Interviewer: What is the target, and where does the binder sit?

Designer: It is a DUF721 domain-containing protein from Bacteroidota. The binder, a nanobody, is modelled against a mostly helical surface with both hydrophobic and charged residues. All structures here are computed, so every effect on binding is a prediction rather than a measurement.

Interviewer: The target sequence is: MGKGNEYTLKEAIEAMLHAYKLDGKLSEVKLIGTWEKVMGPAIQKYTRKIFIRNRVLYVELASAVLREELSYGKSKIVQSLNEECGGQIIDDIVLT

The starting nanobody is: EVQLVESGGGLVQAGGSLRLSCVASGITVESSFIAWYRQPPGNERDWVATIIGRAIMYADSVKGRFTVSRDNAKNTLYLQMNSLEPEDTATYYCWDIYNRIWGQGTLVTVSS

A model of the two together, with the target as the first chain:
Amino acid sequence: MGKGNEYTLKEAIEAMLHAYKLDGKLSEVKLIGTWEKVMGPAIQKYTRKIFIRNRVLYVELASAVLREELSYGKSKIVQSLNEECGGQIIDDIVLT
Amino acid sequence: EVQLVESGGGLVQAGGSLRLSCVASGITVESSFIAWYRQPPGNERDWVATIIGRAIMYADSVKGRFTVSRDNAKNTLYLQMNSLEPEDTATYYCWDIYNRIWGQGTLVTVSS
């Protein structure tokens, strides 16, 4: 292949690999932002730490009552967050 | 399928009170996560209050003046607004967190 074609193919392959890894990272960032958007300022106010690890969303909450009430709707929360993100980003949520 | 219908808005003098209703269908308010928002004329929607089971949370600007309650038999959420100020003038919406559904809104105008 010519120099331009070789660079274009290599660039396309690298862009696909980078986009795939970046897409996964961006999806996690989007889902964490969706927590704040969907659950609102009240929940955000009580959220001390939030992160994703191994397809599990971990949320540390500063209110035991809020943590207990949210635990009853964990599956609905997971479904709502994934749907808002347009994919299956997490499989579970752990409230601490 | 899921619908939220707000009502109870109107014109009220500063210092007055008003009770808003949010009637739900397609969901059960007892088991739902619902919030009240308001949109002042020409401004963005602002969070007012959230109810999640026994957890009830208020924005600082309304704490002590507004109270959320529910009537499970009527599948209705209430917002009791006391000591109203002109700054409370807005269209008030209820929001179903799980289904991401807004109601149509009800206008509250507080005159000085």
């Amino acid at each position: 292949m010519g120099k331009g074609n070789e660079y274009t193919l290599k660039e396309a392959i690298e862009a696909m690999l980078h986009a795939y890894k970046l897409d996964g990272k961006l999806s996690e960032v989007k889902l964490i932002g969706t927590w704040e958007k969907v659950m609102g300022p009240a929940i955000q106010k009580y959220t001390r730490k939030i992160f994703i690890r191994n397809r599990v969303l971990y949320v540390e909450l500063a209110s035991a009552v809020l943590r207990e009430e949210l635990s009853y709707g964990k599956s609905k929360i997971v479904q709502s967050l994934n749907e808002e993100c347009g994919g299956q980003i997490i499989d579970d949520i752990v409230l601490t | 399928e899921v619908q939220l219908v707000e009502s109870g808005g109107g014109l009220v003098q500063a210092g007055g009170s008003l009770r808003l209703s949010c009637v739900a269908s397609g969901i059960t308010v007892e088991s739902s996560f619902i919030a009240w928002y308001r949109q002042p004329p020409g401004n963005e929607r602002d969070w007012v209050a959230t109810i999640i089971g026994r957890a009830i949370m208020y924005a600082d600007s309304v704490k002590g003046r507004f109270t959320v309650s529910r009537d499970n038999a009527k599948n209705t959420l209430y917002l009791q607004m006391n000591s109203l100020e002109p700054e409370d003038t807005a269209t008030y919406y209820c929001w179903d967190i799980y289904n991401r559904i807004w109601g149509q809104g009800t206008l509250v105008t507080v005159s000085s």

Numbering runs sequentially along each chain, with no antibody scheme. Binder F33, in CDR1, rests against target M39, L70 and I77. Rate F33->Q: helps, hurts, or neutral?

Designer: Neutral, by prediction, so the baseline stays. Q33 has no steady target contact, which suggests the ring's packing is dispensable here.

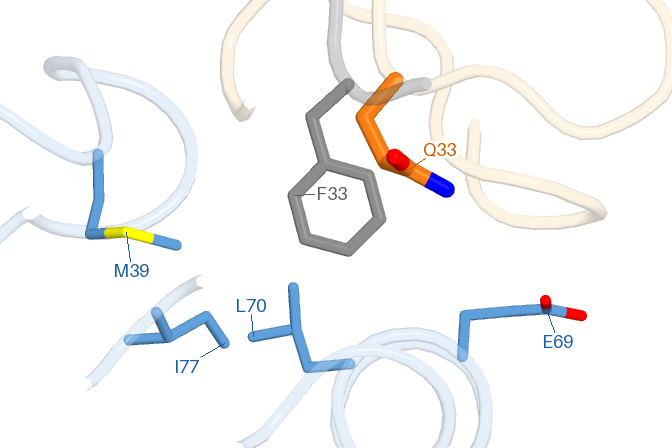
F33->Q near target M39, E69, L70 and I77, with the old side chain gray, the new one orange and target residues blue. The close-ups each come from a single predicted structure, whose polar contacts are dashed; only those that persist from model to model count as bonds in the text.

Interviewer: Binder G53, in CDR2, grazes target E69, and I97, in CDR3, meets target V38 and M39. Is G53->T with I97->V an upgrade?

Designer: Yes, a predicted upgrade, and both carry forward. T53 packs against and hydrogen-bonds to target E69, while V97 only brushes V38, M39 and S80. Binder R54 loses its salt bridge to target E68 and its backbone bond to E69. The new hydrogen bond or the smaller side chain at 97 might help, but neither is isolated.

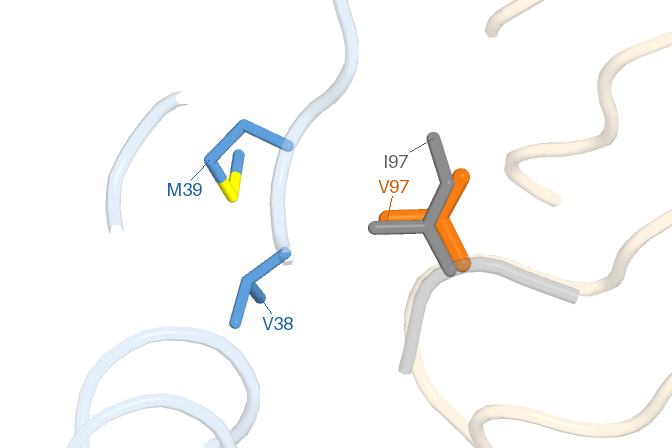
I97->V beside target V38 and M39.

Interviewer: With binder V97 only brushing those residues, how does V97->F compare with the baseline?

Designer: It probably underperforms, so valine stays. F97 reaches target V38, M39 and I77, but binder F33, I52 and M57 lose contact with target M39, L70 and L66, respectively. The bulky ring may disturb packing elsewhere.

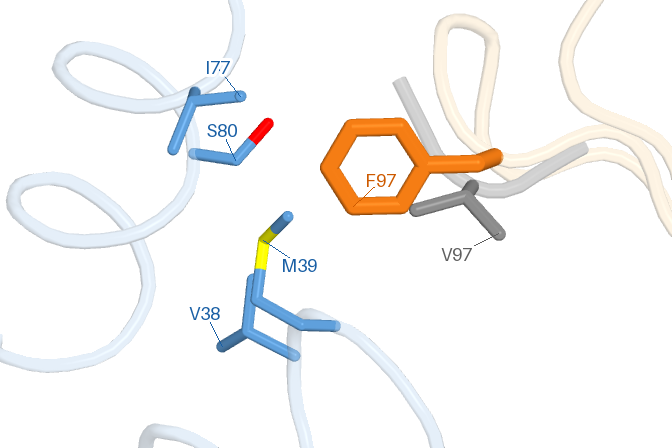
V97->F beside target V38, M39, I77 and S80.

Interviewer: Binder F33 now touches target M39, I43 and L70. Y98, in CDR3, lies against target K76 and I77, with a backbone hydrogen bond to S80. Is the interaction likely to be reinforced by F33->N with Y98->N?

Designer: No, it is predicted to be badly undermined, and both are dropped. The variant has no reliable placement on the target. Since glutamine is tolerated at 33, I suspect the loss of tyrosine, though the pair cannot establish that.

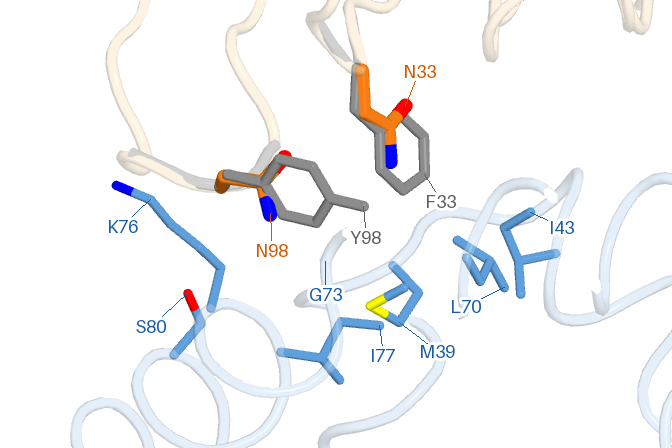
Y98->N and F33->N, overlaid on the earlier pose, near target M39, I43, L70, K76 and I77.

Interviewer: Binder M57, in CDR2, contacts target A42, Y46 and L66. Does M57->F hurt or help binding?

Designer: It helps in the prediction and joins the baseline. F57 keeps the same partners, while binder A55 gains contact with target E69, and V97 gains packing against target V38 and a backbone bond to S80. A less flexible hydrophobic side chain may seat the binder better.

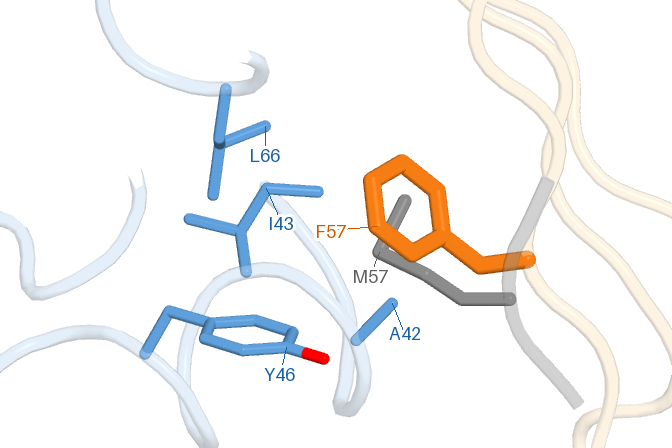
M57->F beside target A42, I43, Y46 and L66.

Interviewer: Binder R54, in CDR2, makes a salt bridge and a backbone hydrogen bond with target E69. Y98 lies along target G73, K76 and I77 and bonds to S80. Rate R54->P with Y98->W.

Designer: The pair is predicted to hurt greatly and is discarded. P54 touches target E69 but makes neither bond. W98 adds contact with target L70, yet both it and V97 lose their backbone bonds to S80. The missing polar interactions may outweigh the added packing, with either change potentially responsible.

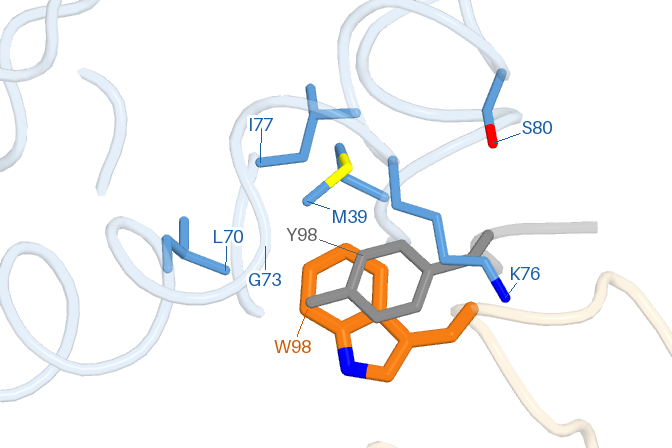
Y98->W among target M39, L70, G73, K76, I77 and S80.

Interviewer: Binder I52, in CDR2, sits against target E69 and L70. Is I52->L an upgrade?

Designer: No, more of a predicted sidegrade, so isoleucine remains. L52 keeps target E69 but loses L70. Meanwhile binder T53 gains a backbone bond to E69 and R54 bridges to target E68, perhaps offsetting that loss.

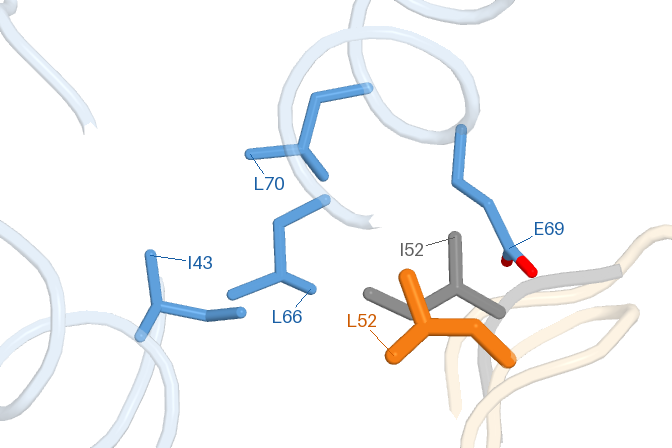
I52->L beside target I43, L66, E69 and L70.

Interviewer: In the current baseline, binder T53 only grazes target E69, and its CDR2 neighbor A55 rests against that glutamate. Evaluate T53->G with A55->L.

Designer: This variant is expected to outperform the baseline and replaces it. G53 still grazes target E69, while L55 spans V65, L66 and E69. Binder R54 gains target V65 and a salt bridge to E68. Leucine plausibly covers that hydrophobic patch better, though glycine's flexibility could also contribute.

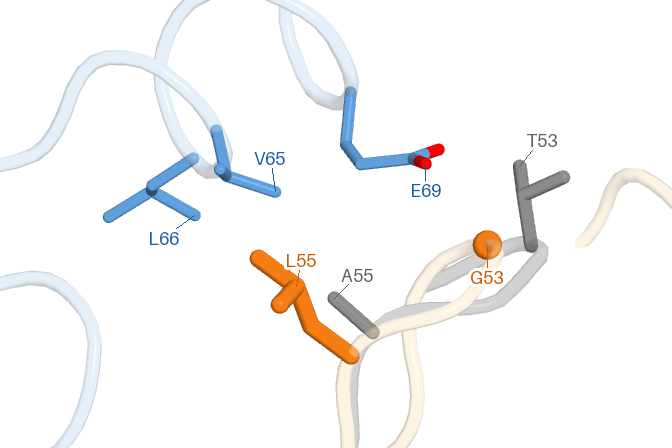
A55->L and T53->G beside target V65, L66 and E69.

Interviewer: Binder Y98 retains its contacts with target G73, K76, I77 and S80. R100, also in CDR3, touches target S80 and forms salt bridges with E83 and E84. Are Y98->R and R100->G together likely to reinforce the interaction?

Designer: No, they likely undermine it severely, and neither is kept. No dependable pose emerges, so I cannot describe new contacts. Plausibly, glycine forfeits the salt bridges while arginine replaces a ring with positive charge near target K76.

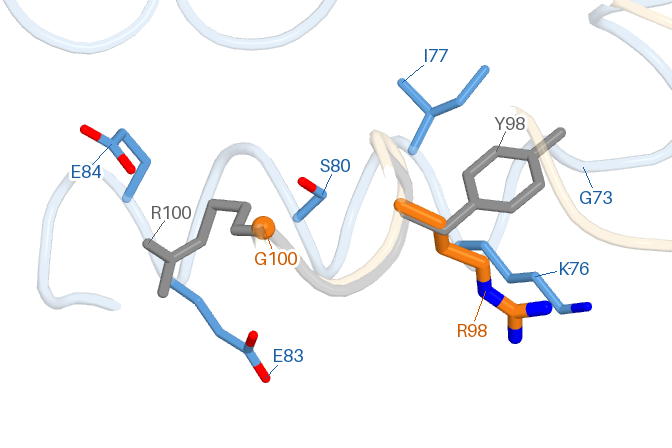
Y98->R and R100->G, overlaid on the earlier pose, near target G73, K76, I77, S80, E83 and E84.

Interviewer: Binder L55 covers target V65, L66 and E69. Say whether L55->I hurts or helps.

Designer: Neither, as modelled, so leucine stays. I55 touches the same residues, although binder R54 loses target V65. The patch seems to accept either hydrophobic shape.

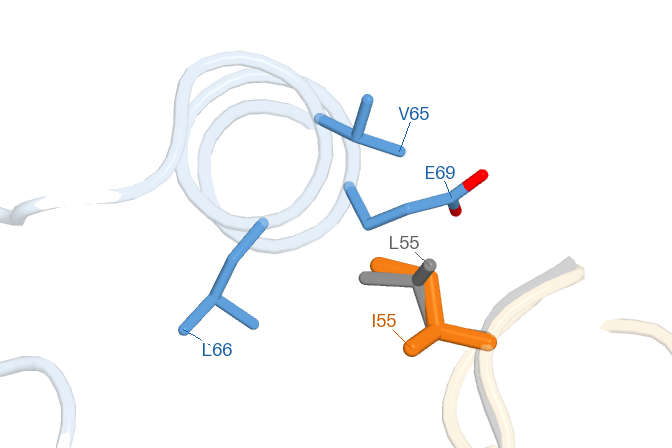
L55->I beside target V65, L66 and E69.

Interviewer: Binder F33 meets target M39, I43 and L70, and G53 lightly touches target E69. How do you rate F33->Y with G53->D?

Designer: They hurt predicted binding substantially, and the baseline stands. Y33 hydrogen-bonds to the backbone of target M39 but loses I43, and binder I52 trades target E69 and L70 for I43. D53 puts a negative charge beside E69. Repulsion is a reasonable suspect, though the tyrosine may share the blame.

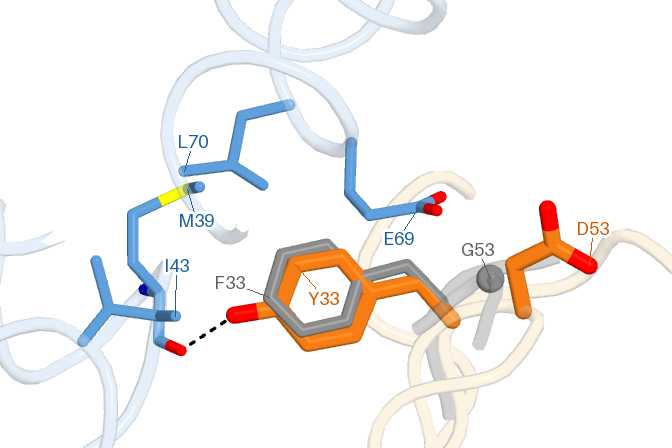
F33->Y and G53->D near target M39, I43, E69 and L70.

Interviewer: Binder L55 still covers target V65, L66 and E69, while F57 rests on target A42 and Y46. Is L55->R with F57->K an upgrade?

Designer: No, a large predicted downgrade, so both are left behind. Each new side chain hydrogen-bonds to target Y46, and R55 also bonds to S63. But R55 loses target L66 and E69, and binder R54 loses its salt bridges. The new bonds apparently cannot repay the lost packing and charge pairing.

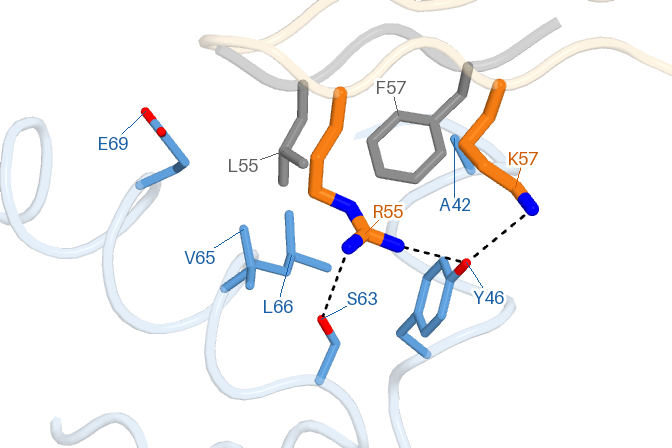
L55->R and F57->K near target A42, Y46, S63, V65, L66 and E69.

Interviewer: Take binder F57 alone, against target A42 and Y46. How does F57->V compare with the baseline?

Designer: It probably matches it, and phenylalanine is retained. V57 keeps both partners. Elsewhere, binder N99 gains a hydrogen bond to target K76, while L55 loses target V65. A compact hydrophobic side chain appears sufficient at 57, without an aromatic ring.

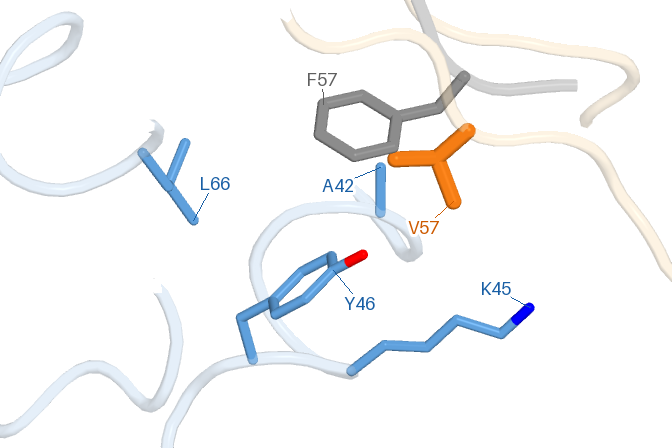
F57->V beside target A42, K45, Y46 and L66.

Interviewer: Binder V97 contacts target V38 and M39, Y98 contacts target G73, K76 and I77, and both make backbone bonds to S80. Would V97->F with Y98->T reinforce the interaction?

Designer: No, the prediction has it greatly weakened, and neither carries forward. The binder's placement is too uncertain to read contacts from. Phenylalanine at 97 is unfavorable alone in an earlier variant, and removing the neighboring tyrosine may compound that.

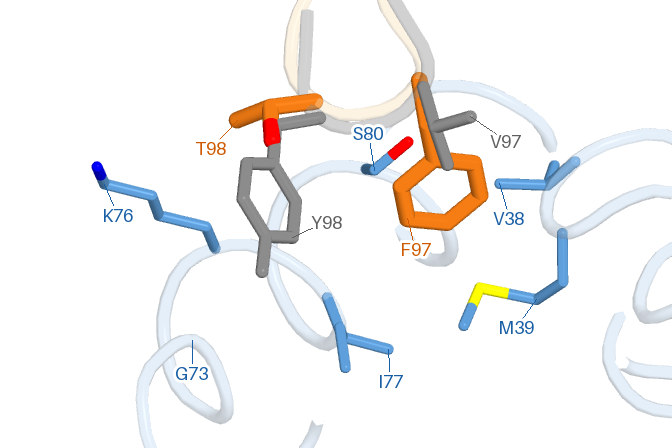
V97->F and Y98->T, overlaid on the earlier pose, near target V38, M39, G73, K76, I77 and S80.

Interviewer: With binder Y98 on that same stretch, from target G73 to S80, does Y98->D alone hurt or help?

Designer: It hurts predicted binding sharply, so tyrosine stays. The pose shifts, D98 ends up against target Y46, and binder R54 loses its bridge to target E68. This variant isolates position 98, suggesting that a short, charged side chain cannot replace tyrosine's broad packing along the helix.

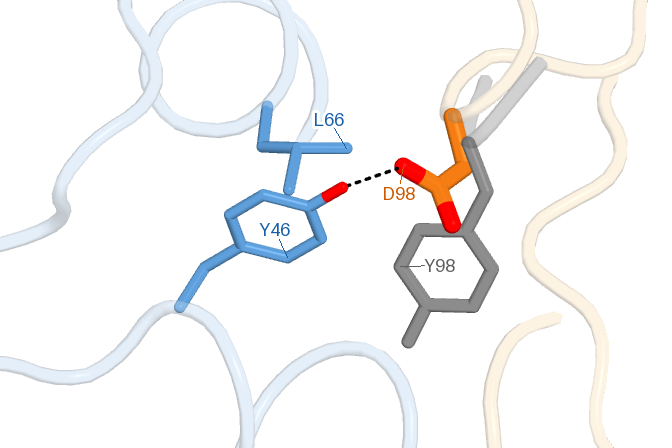
Y98->D near target Y46 and L66, with the old binder overlaid on the new pose.

Interviewer: Binder L55 lies over target V65, L66 and E69, while V97 meets target V38 and M39 and bonds to S80. Rate L55->G with V97->T.

Designer: Neutral in the prediction, leaving the baseline unchanged. G55 only skims target V65 and E69, and T97 keeps just M39. Binder T50 gains contact with target A42, and framework D60 gains a salt bridge to target K45. These may compensate, but the contacts do not fully explain why losing leucine costs so little.

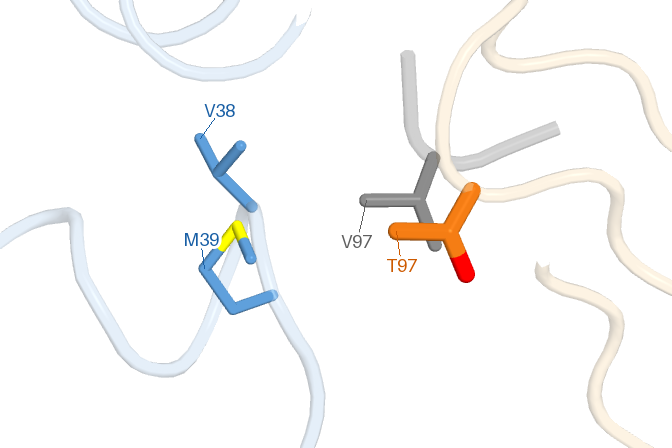
V97->T beside target V38 and M39.

Interviewer: Which design comes out best overall?

Designer: The one carrying A55->L, M57->F and I97->V, with position 53 back to glycine. It is predicted to bind far better than the start, with a confidently modelled interface. Its sequence is: EVQLVESGGGLVQAGGSLRLSCVASGITVESSFIAWYRQPPGNERDWVATIIGRLIFYADSVKGRFTVSRDNAKNTLYLQMNSLEPEDTATYYCWDVYNRIWGQGTLVTVSS

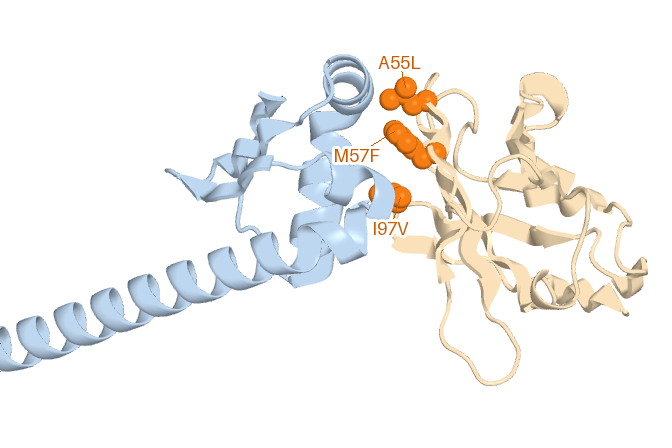
The whole final complex, with the target pale blue, the binder pale orange and side chains that differ from the start as orange spheres.

Interviewer: So what does this target want from a binder?

Designer: The predictions most clearly favor tyrosine at binder position 98, lying along target G73, K76 and I77. Every variant replacing it fares far worse, although only aspartate is tried alone. They also favor keeping binder R54 by target E68 and E69, and binder R100 by target E83 and E84, though that evidence comes from paired changes.

For hydrophobic packing, they favor phenylalanine or valine at binder 57 against target A42 and Y46, and a small side chain such as valine at 97. Leucine or isoleucine suits 55, although glycine is tolerated alongside V97->T. There is also latitude for glutamine at 33 and leucine at 52.

They disfavor a bulky ring at 97, positive charges at 55 and 57 together, and aspartate at 53 beside target E69, at least when paired with tyrosine at 33.